Nanobody edits against a HicA family toxin

The binder covered a patch of helix, strand and neighboring loop on the target, a type II toxin-antitoxin system HicA family toxin from the DPANN group. All structures and binding effects here were computed, and none was tested experimentally.

Target sequence: MRLTPIDANRLVKVLGLIGYFPVRQRGSHLILENQQTRKITVVPMRGKDVGVGLLGMILKEVGLSKEEYHRLLVKV

Starting nanobody (VHH): QLQLVESGGGLVQAGGSMRLSCAASRNISRIVLGWHRQAPGKQRELVAKIYQDVALYADSVKGRFTISRDNTKNTVYLQMNSLKVEDTAVYYCAALDLESGGLYWGQGTQVTVSS

Here is the predicted structure of the unmutated complex.
Amino acid sequence: MRLTPIDANRLVKVLGLIGYFPVRQRGSHLILENQQTRKITVVPMRGKDVGVGLLGMILKEVGLSKEEYHRLLVKV
Amino acid sequence: QLQLVESGGGLVQAGGSMRLSCAASRNISRIVLGWHRQAPGKQRELVAKIYQDVALYADSVKGRFTISRDNTKNTVYLQMNSLKVEDTAVYYCAALDLESGGLYWGQGTQVTVSS
């Protein structure tokens, strides 16, 4: 399955399902931390949509395969 | 400043249910809200937290506790079902203001689960 742009708020919900919760907002950037692993990722909230390139980098950073990501999308 | 007021604690028999409430002094839309607990002789631990519609739970309470919120009342709730003696603790409401980074705590409410 290929990636498509996603609403930033929807991506935040997906990341929440795998344990990433916001810890700070700096300007248009929402900083999220995984409760268990303490790993960090950043979601830009400007313009609503996160493009495919950045989405792919975030999924790799948080350890989600494209298949797992699409499965989680159904829930948000 | 953000003030948090918990209510709803008390004594309950094992297997019973209890609902905690926490009223915030201002709008909670950009706030991460949560519940922590501290049993005697133990460290304070996360029970559940919520941002927008997404919640995260400690493994020990999954399936038994539900966190929810009502933005119109600036209130977060913890519904506790199938209570165990091990759930006995002081429960604290917590709020993280994402813009300022401020972390705020309520005074705590005692929950006691008797066998």

Numbering ran sequentially along each chain, with no antibody scheme. In the starting design, CDR2 lay across target F21 and P22, between helix residue K13 and loop residue Q35, while CDR3 followed the target strand through V23, R24 and Q25. Each design was made from the baseline, the best design so far, which was initially the starting nanobody.

Design 1. The edits were K49M, D53E and A55L. Binder K49 had touched target F21 and hydrogen-bonded to Q35, binder D53 had formed a salt bridge with target K13, and A55 had grazed target F21. The variant was predicted to engage the target less strongly than the baseline did. E53 kept the bridge and L55 added little. M49 still packed but lost the hydrogen bond, a plausible cost.

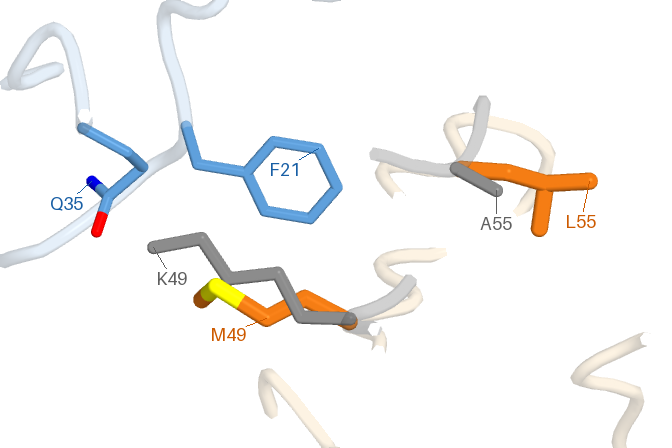
K49M and A55L near target F21 and Q35, with old side chains gray, new ones orange and target residues blue. The close-ups each come from a single predicted structure, whose polar contacts are dashed; the text goes by what most predictions agree on, which may be fewer bonds.

Design 2. K49A, I50V and Y51K changed three CDR2 neighbors. Binder K49 had bonded to target Q35, I50 had brushed target F21, and Y51 had rested on target V12, F21 and P22. The model suggested far lower affinity than before. No reliable pose emerged, perhaps because a charge replaced an aromatic ring on a nonpolar patch while alanine removed a hydrogen bond.

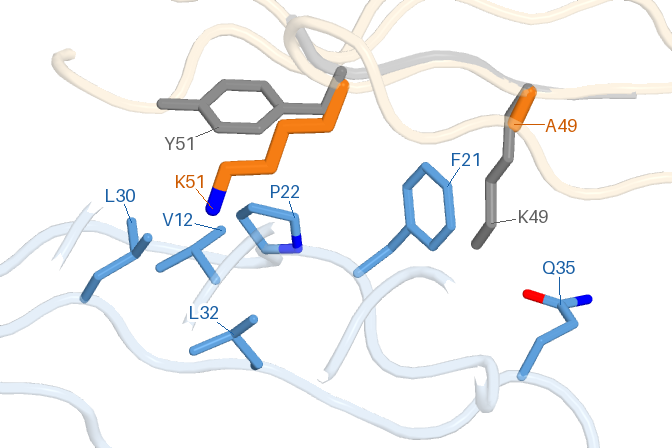
Y51K and K49A, overlaid on the baseline pose, with target V12, F21, P22 and Q35.

Design 3. Y51I, D53I and L98D replaced the ring on target F21, the partner of target K13 and the leucine along target P22 to R24. What they did was sharply reduce predicted binding. The binder moved, putting I51 and I53 by target H29 and D98 against the backbone of target G51 to L54. Removing several anchors together probably left the original site unfavorable.

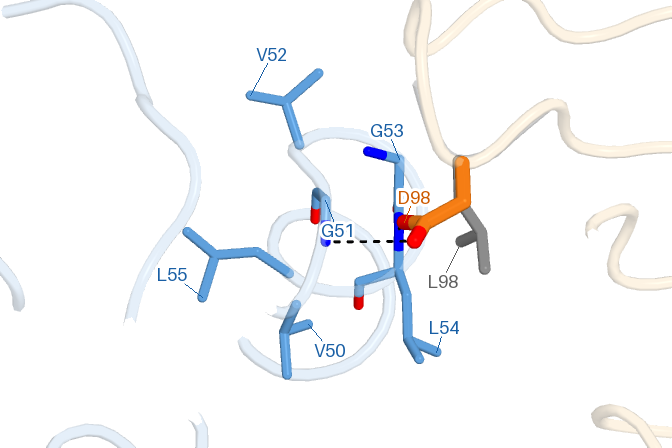
L98D with target G51, V52, G53 and L54, the earlier binder overlaid on the variant's pose.

Design 4. V32E, A55W and G101D spanned all three CDRs. Binder V32 had touched target P22, while A55 and G101 had only skimmed target F21 and R24, respectively. For this variant, predicted affinity declined. E32 met target F21, W55 stayed marginal and D101 paired with target R26. Losses elsewhere may have outweighed the gains: K49 gave up its bond to target Q35, and binder L96 and L98 shed nonpolar contacts.

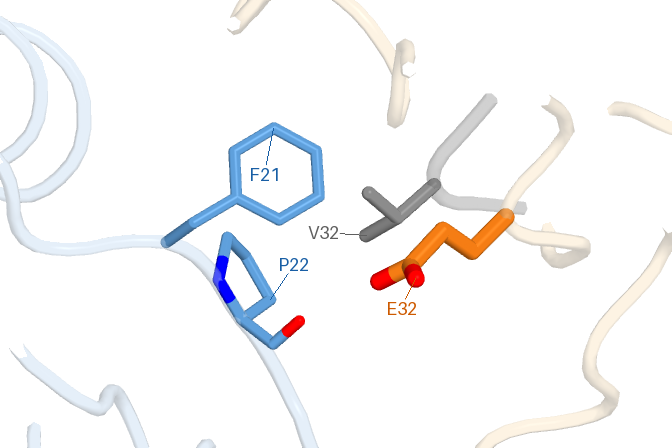
V32E beside target F21 and P22.

Design 5. The edits were Y51R, V54A and L98F. Binder Y51 and L98 had both touched target P22, and V54 had leaned on target K13 and G16. This set was predicted to underperform the baseline by a wide margin. It could not be placed with confidence, so contacts offered no explanation, although arginine seemed a poor match for the nonpolar surface under the tyrosine.

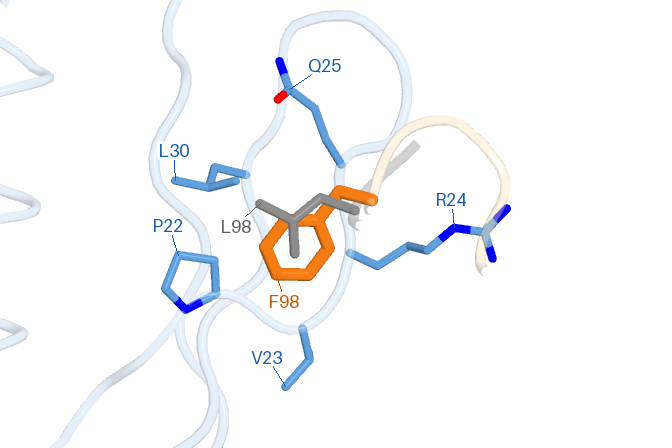
L98F, overlaid on the baseline pose, with target P22 to Q25 and L30.

Design 6. K49F, L56I and L98Q altered two residues lying against target F21 and Q35, plus the leucine on the target strand. The change badly hurt predicted binding. No dependable arrangement was found. Phenylalanine could not donate lysine's hydrogen bond, and glutamine made a nonpolar contact polar, so either could have contributed.

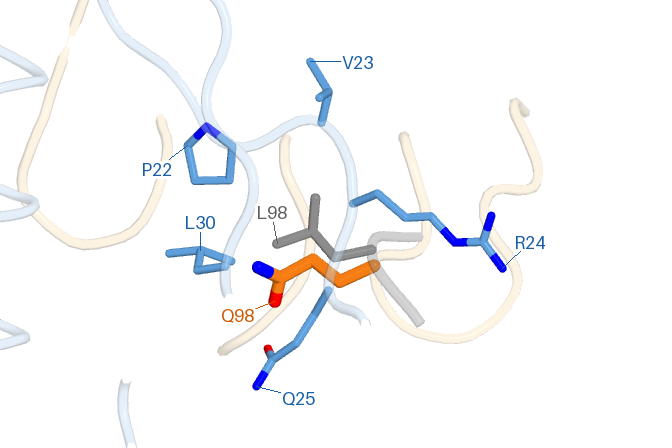
L98Q, superimposed on the baseline pose, near target P22 to Q25.

Design 7. L96K, S100L and G102R all fell in CDR3. Binder L96 had touched target V23, the S100 backbone had bonded to target R24, and G102 had no consistent partner. The variant was predicted to engage the target about as strongly as the baseline did, and was not kept. K96 bonded to the backbone of target V23, L100 only grazed target R24, and R102 stayed free. One hydrogen bond may have offset the loss of another.

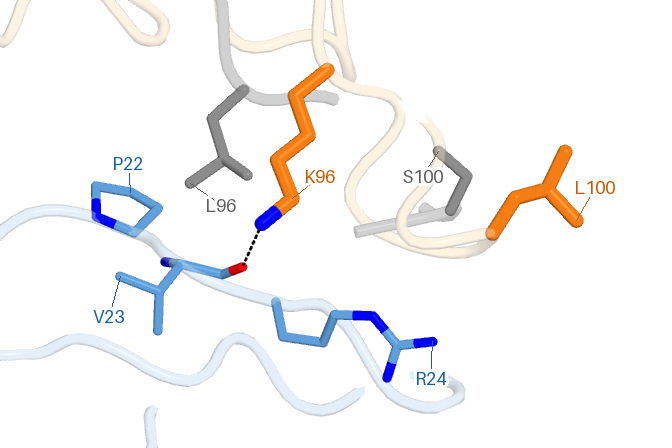
L96K and S100L with target P22, V23 and R24.

Design 8. The edits were V54L, L56Y and E99R. Binder V54 had touched target K13 and G16, L56 had lain against target F21 and Q35, and the E99 backbone had bonded to target R24. The model suggested higher affinity than before, and all three edits entered the baseline. L54 now reached target G16, F21 and P22. Y56 kept the old packing and added a hydrogen bond to target Q36, while R99 retained the backbone bond. Fuller nonpolar coverage and the new bond probably helped, though no edit was isolated.

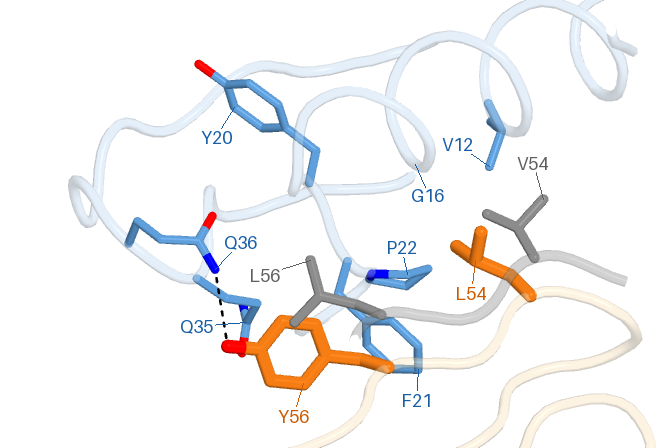
V54L and L56Y among target G16, F21, P22, Q35 and Q36.

Design 9. K49F, L54M and G101D replaced the lysine bonded to target Q35, the leucine over target G16, F21 and P22, and the glycine near target R24. Their net effect was to reduce predicted binding greatly. The pose was uncertain. K49F was shared with design 6, which cast suspicion on it without proving a cause.

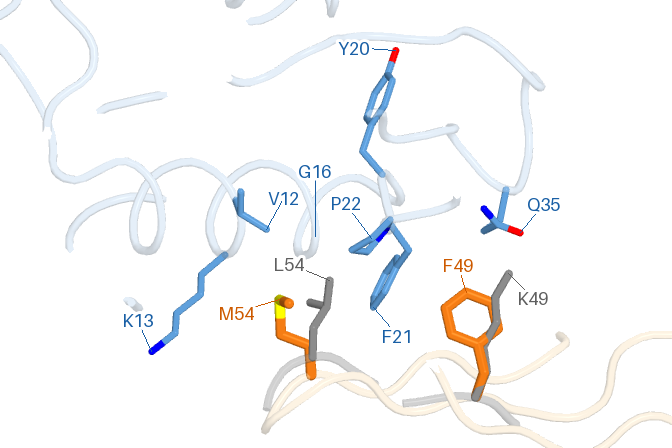
L54M and K49F near target G16, F21, P22 and Q35.

Design 10. The edits were Y51W, A55P and G101D. Binder Y51 had covered target F21 and P22, while A55 and G101 had made only glancing contacts. For this variant, predicted affinity improved, and it became the baseline. W51 spanned target V12, F21, P22 and L30, D101 formed a salt bridge with target R24, and P55 stayed marginal. The broader ring and charge pair plausibly outweighed L54 losing contact with target P22. G101D had also appeared in two poorer designs, so it did not guarantee a gain.

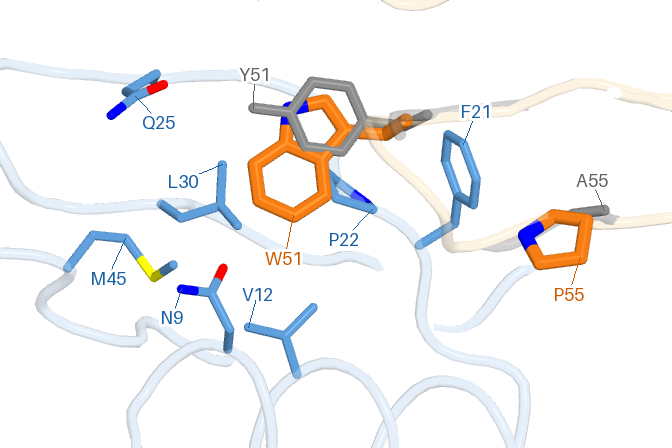
Y51W and A55P with target V12, F21, P22 and L30.

Design 11. Y56N, R99H and D101E changed the tyrosine bonded to target Q36, the arginine now resting on target Q25 and the aspartate paired with target R24. In predicted binding, this set underperformed the baseline. N56 touched only target F21, H99 stayed on target Q25, and E101 met target R24 without a salt bridge. Asparagine was probably too short to reach the loop, and glutamate may have misplaced the charge.

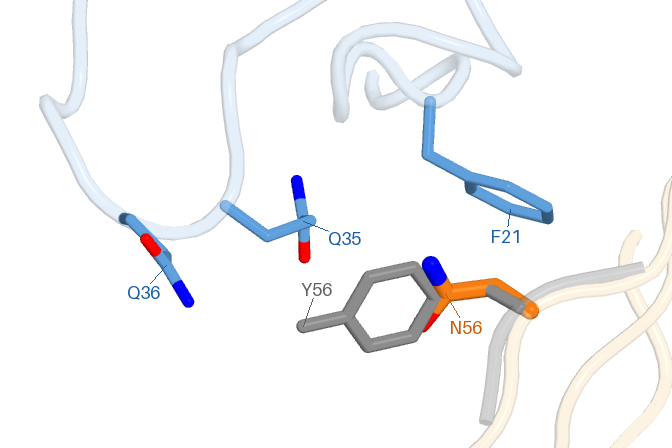
Y56N beside target F21, Q35 and Q36.

Design 12. The edits were K49V, L98M and R99N. Binder K49 had bonded to target Q35, L98 had lined target P22 to Q25, and R99 had touched target Q25. The change hurt predicted binding severely. No trustworthy pose remained to explain this, though valine lacked both the reach and the polar tip of lysine.

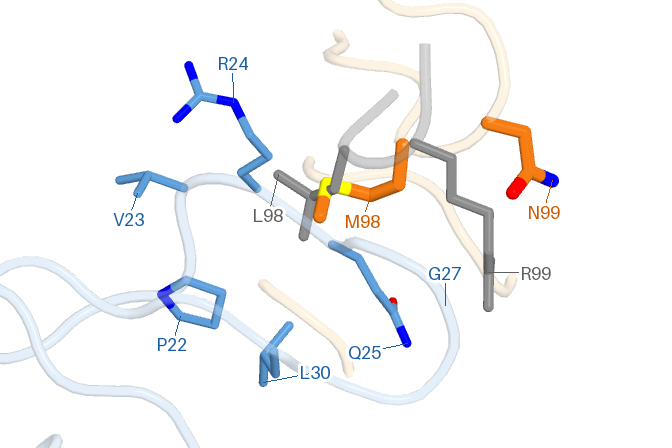
L98M and R99N, overlaid on the baseline pose, with target P22 to Q25 and L30.

Design 13. D53T, Y56W and R99S replaced the partners of target K13, Q36 and Q25, respectively. The variant was predicted to engage the target far less strongly than the baseline did. T53 hardly reached target K13, W56 lay on target F21 and Q35 without bonding to Q36, and the S99 backbone bonded to target R26. Aromatic bulk apparently could not make up for the lost polar links.

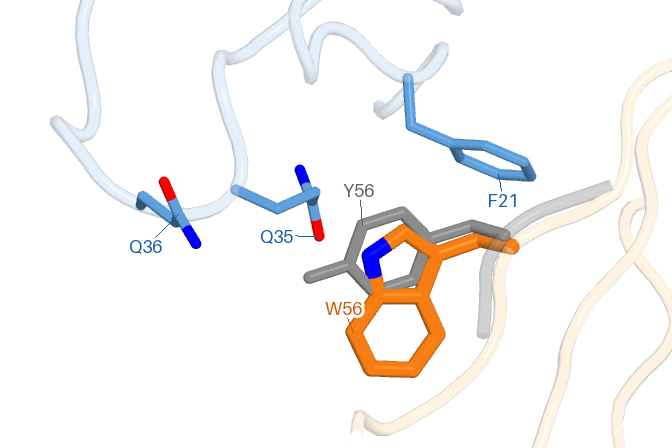
Y56W against target F21, Q35 and Q36.

Design 14. The edits were K49G, D53I and L54G. Binder K49 and L54 had both touched target F21, and D53 had paired with target K13. The model suggested much lower affinity than before. It found no convincing pose. The glycines probably stripped away packing and loosened CDR2, while isoleucine offered no charge to the target lysine.

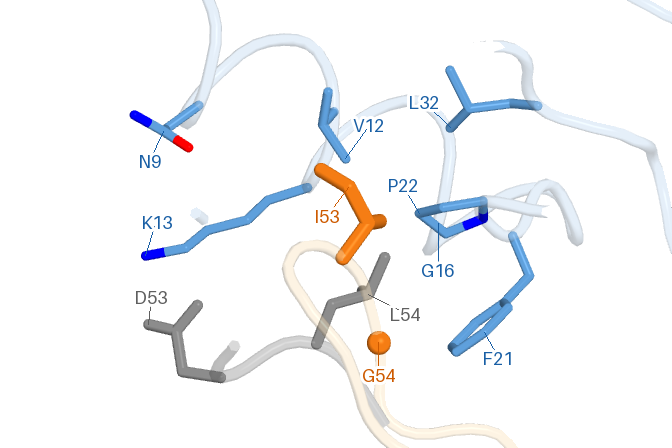
D53I and L54G, superimposed on the baseline pose, near target K13, G16 and F21.

Design 15. Q52R, Y56L and R99I altered a glutamine skimming target N9, the tyrosine bonded to target Q36 and the arginine on target Q25. What they did was reduce predicted binding. R52 gained a hydrogen bond to target N9, and the I99 backbone gained one to target R26. L56 kept its packing but lost the bond to target Q36, a likely cost shared with designs 11 and 13.

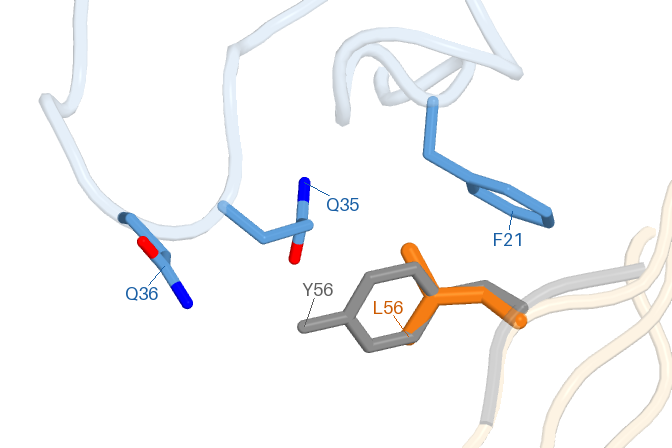
Y56L with target F21, Q35 and Q36.

Design 16. The edits were V32Y, I50L and L54F. Binder V32 and L54 had pressed against target F21, which I50 had only brushed. For this variant, predicted affinity declined steeply. Its placement was unresolved, so crowding by two new rings around target F21 remained only a guess.

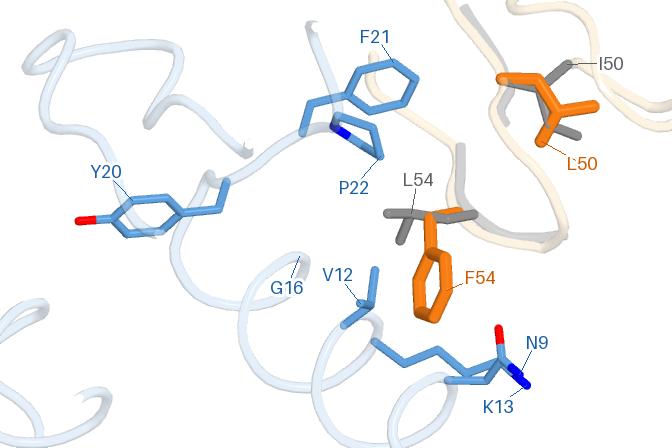
L54F and I50L, overlaid on the baseline pose, near target K13, G16 and F21.

Design 17. K49V, I50L and D53S changed the partner of target Q35, a marginal neighbor of target F21 and the partner of target K13. The set's predicted standing was far below the baseline. No credible pose emerged. Losing both a hydrogen bond and a salt bridge may have left CDR2 poorly oriented.

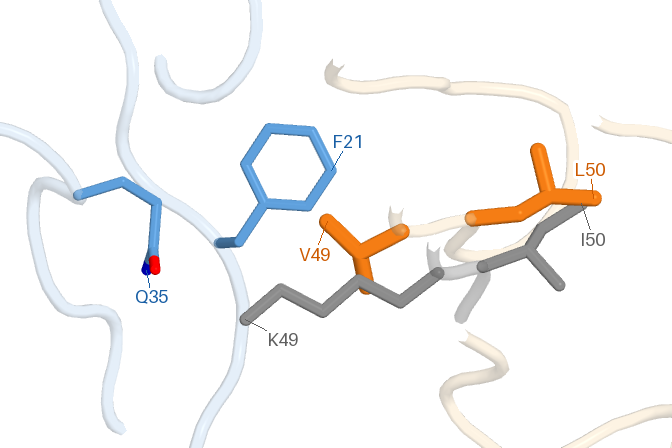
K49V and I50L beside target F21 and Q35.

Design 18. The edits were W51L, L98M and D101A. Binder W51 had stretched from target V12 to L30, L98 had lined the target strand, and D101 had paired with target R24. The change greatly hurt predicted binding. M98 kept most strand contacts, but L51 reached only target F21 and P22, and A101 could not form the bridge. The smaller footprint and missing charge were the likelier causes.

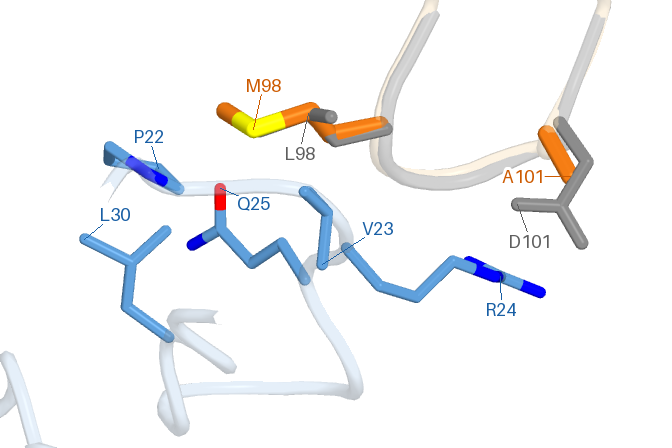
L98M and D101A with target P22 to Q25 and L30.

Design 19. I50W, L98Y and R99S replaced residues that had grazed target F21, lined target P22 to Q25 and touched target Q25, respectively. The variant was predicted to engage the target much less strongly than the baseline did. W50 and S99 made little contact. Y98 reached target L30 as W51 lost it, and D53 lost its bridge to target K13. The added bulk may have displaced CDR2.

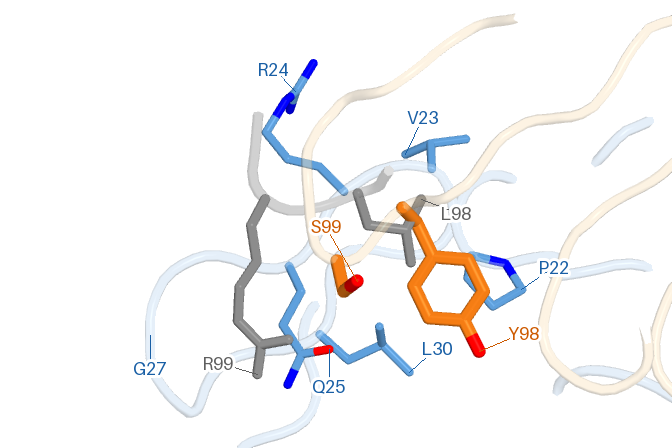
L98Y and R99S near target P22 to Q25, G27 and L30.

The best overall was design 10, carrying Y51W, V54L, A55P, L56Y, E99R and G101D. It was predicted to bind far better than the start, with a confidently modeled interface.

Final sequence: QLQLVESGGGLVQAGGSMRLSCAASRNISRIVLGWHRQAPGKQRELVAKIWQDLPYYADSVKGRFTISRDNTKNTVYLQMNSLKVEDTAVYYCAALDLRSDGLYWGQGTQVTVSS

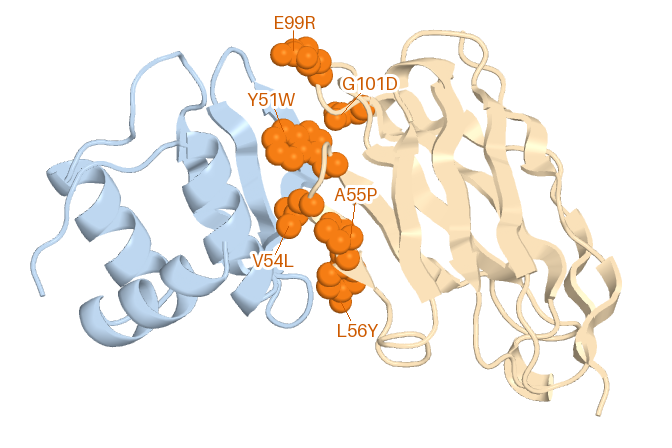
The final complex, with the target pale blue, the binder pale orange and side chains that differ from the start as orange spheres.

The predictions favored a nonpolar center over target F21 and P22. It was carried by a broad aromatic at binder position 51, a leucine at 54, and a leucine at 98 whose backbone bonded to that of target Q25. Around it they favored polar partners of the right reach: binder K49 for target Q35, binder D53 for target K13, binder Y56 for target Q36 and binder D101 for target R24. Binder positions 96, 100 and 102 tolerated the one set of edits tried there.

Because edits always came in groups, these individual roles were inferences. The predictions argued against replacing binder K49, D53 or L98, putting a smaller or charged residue at position 51, giving up the hydrogen bond of Y56, or adding rings at positions 32, 50, 54 and 98.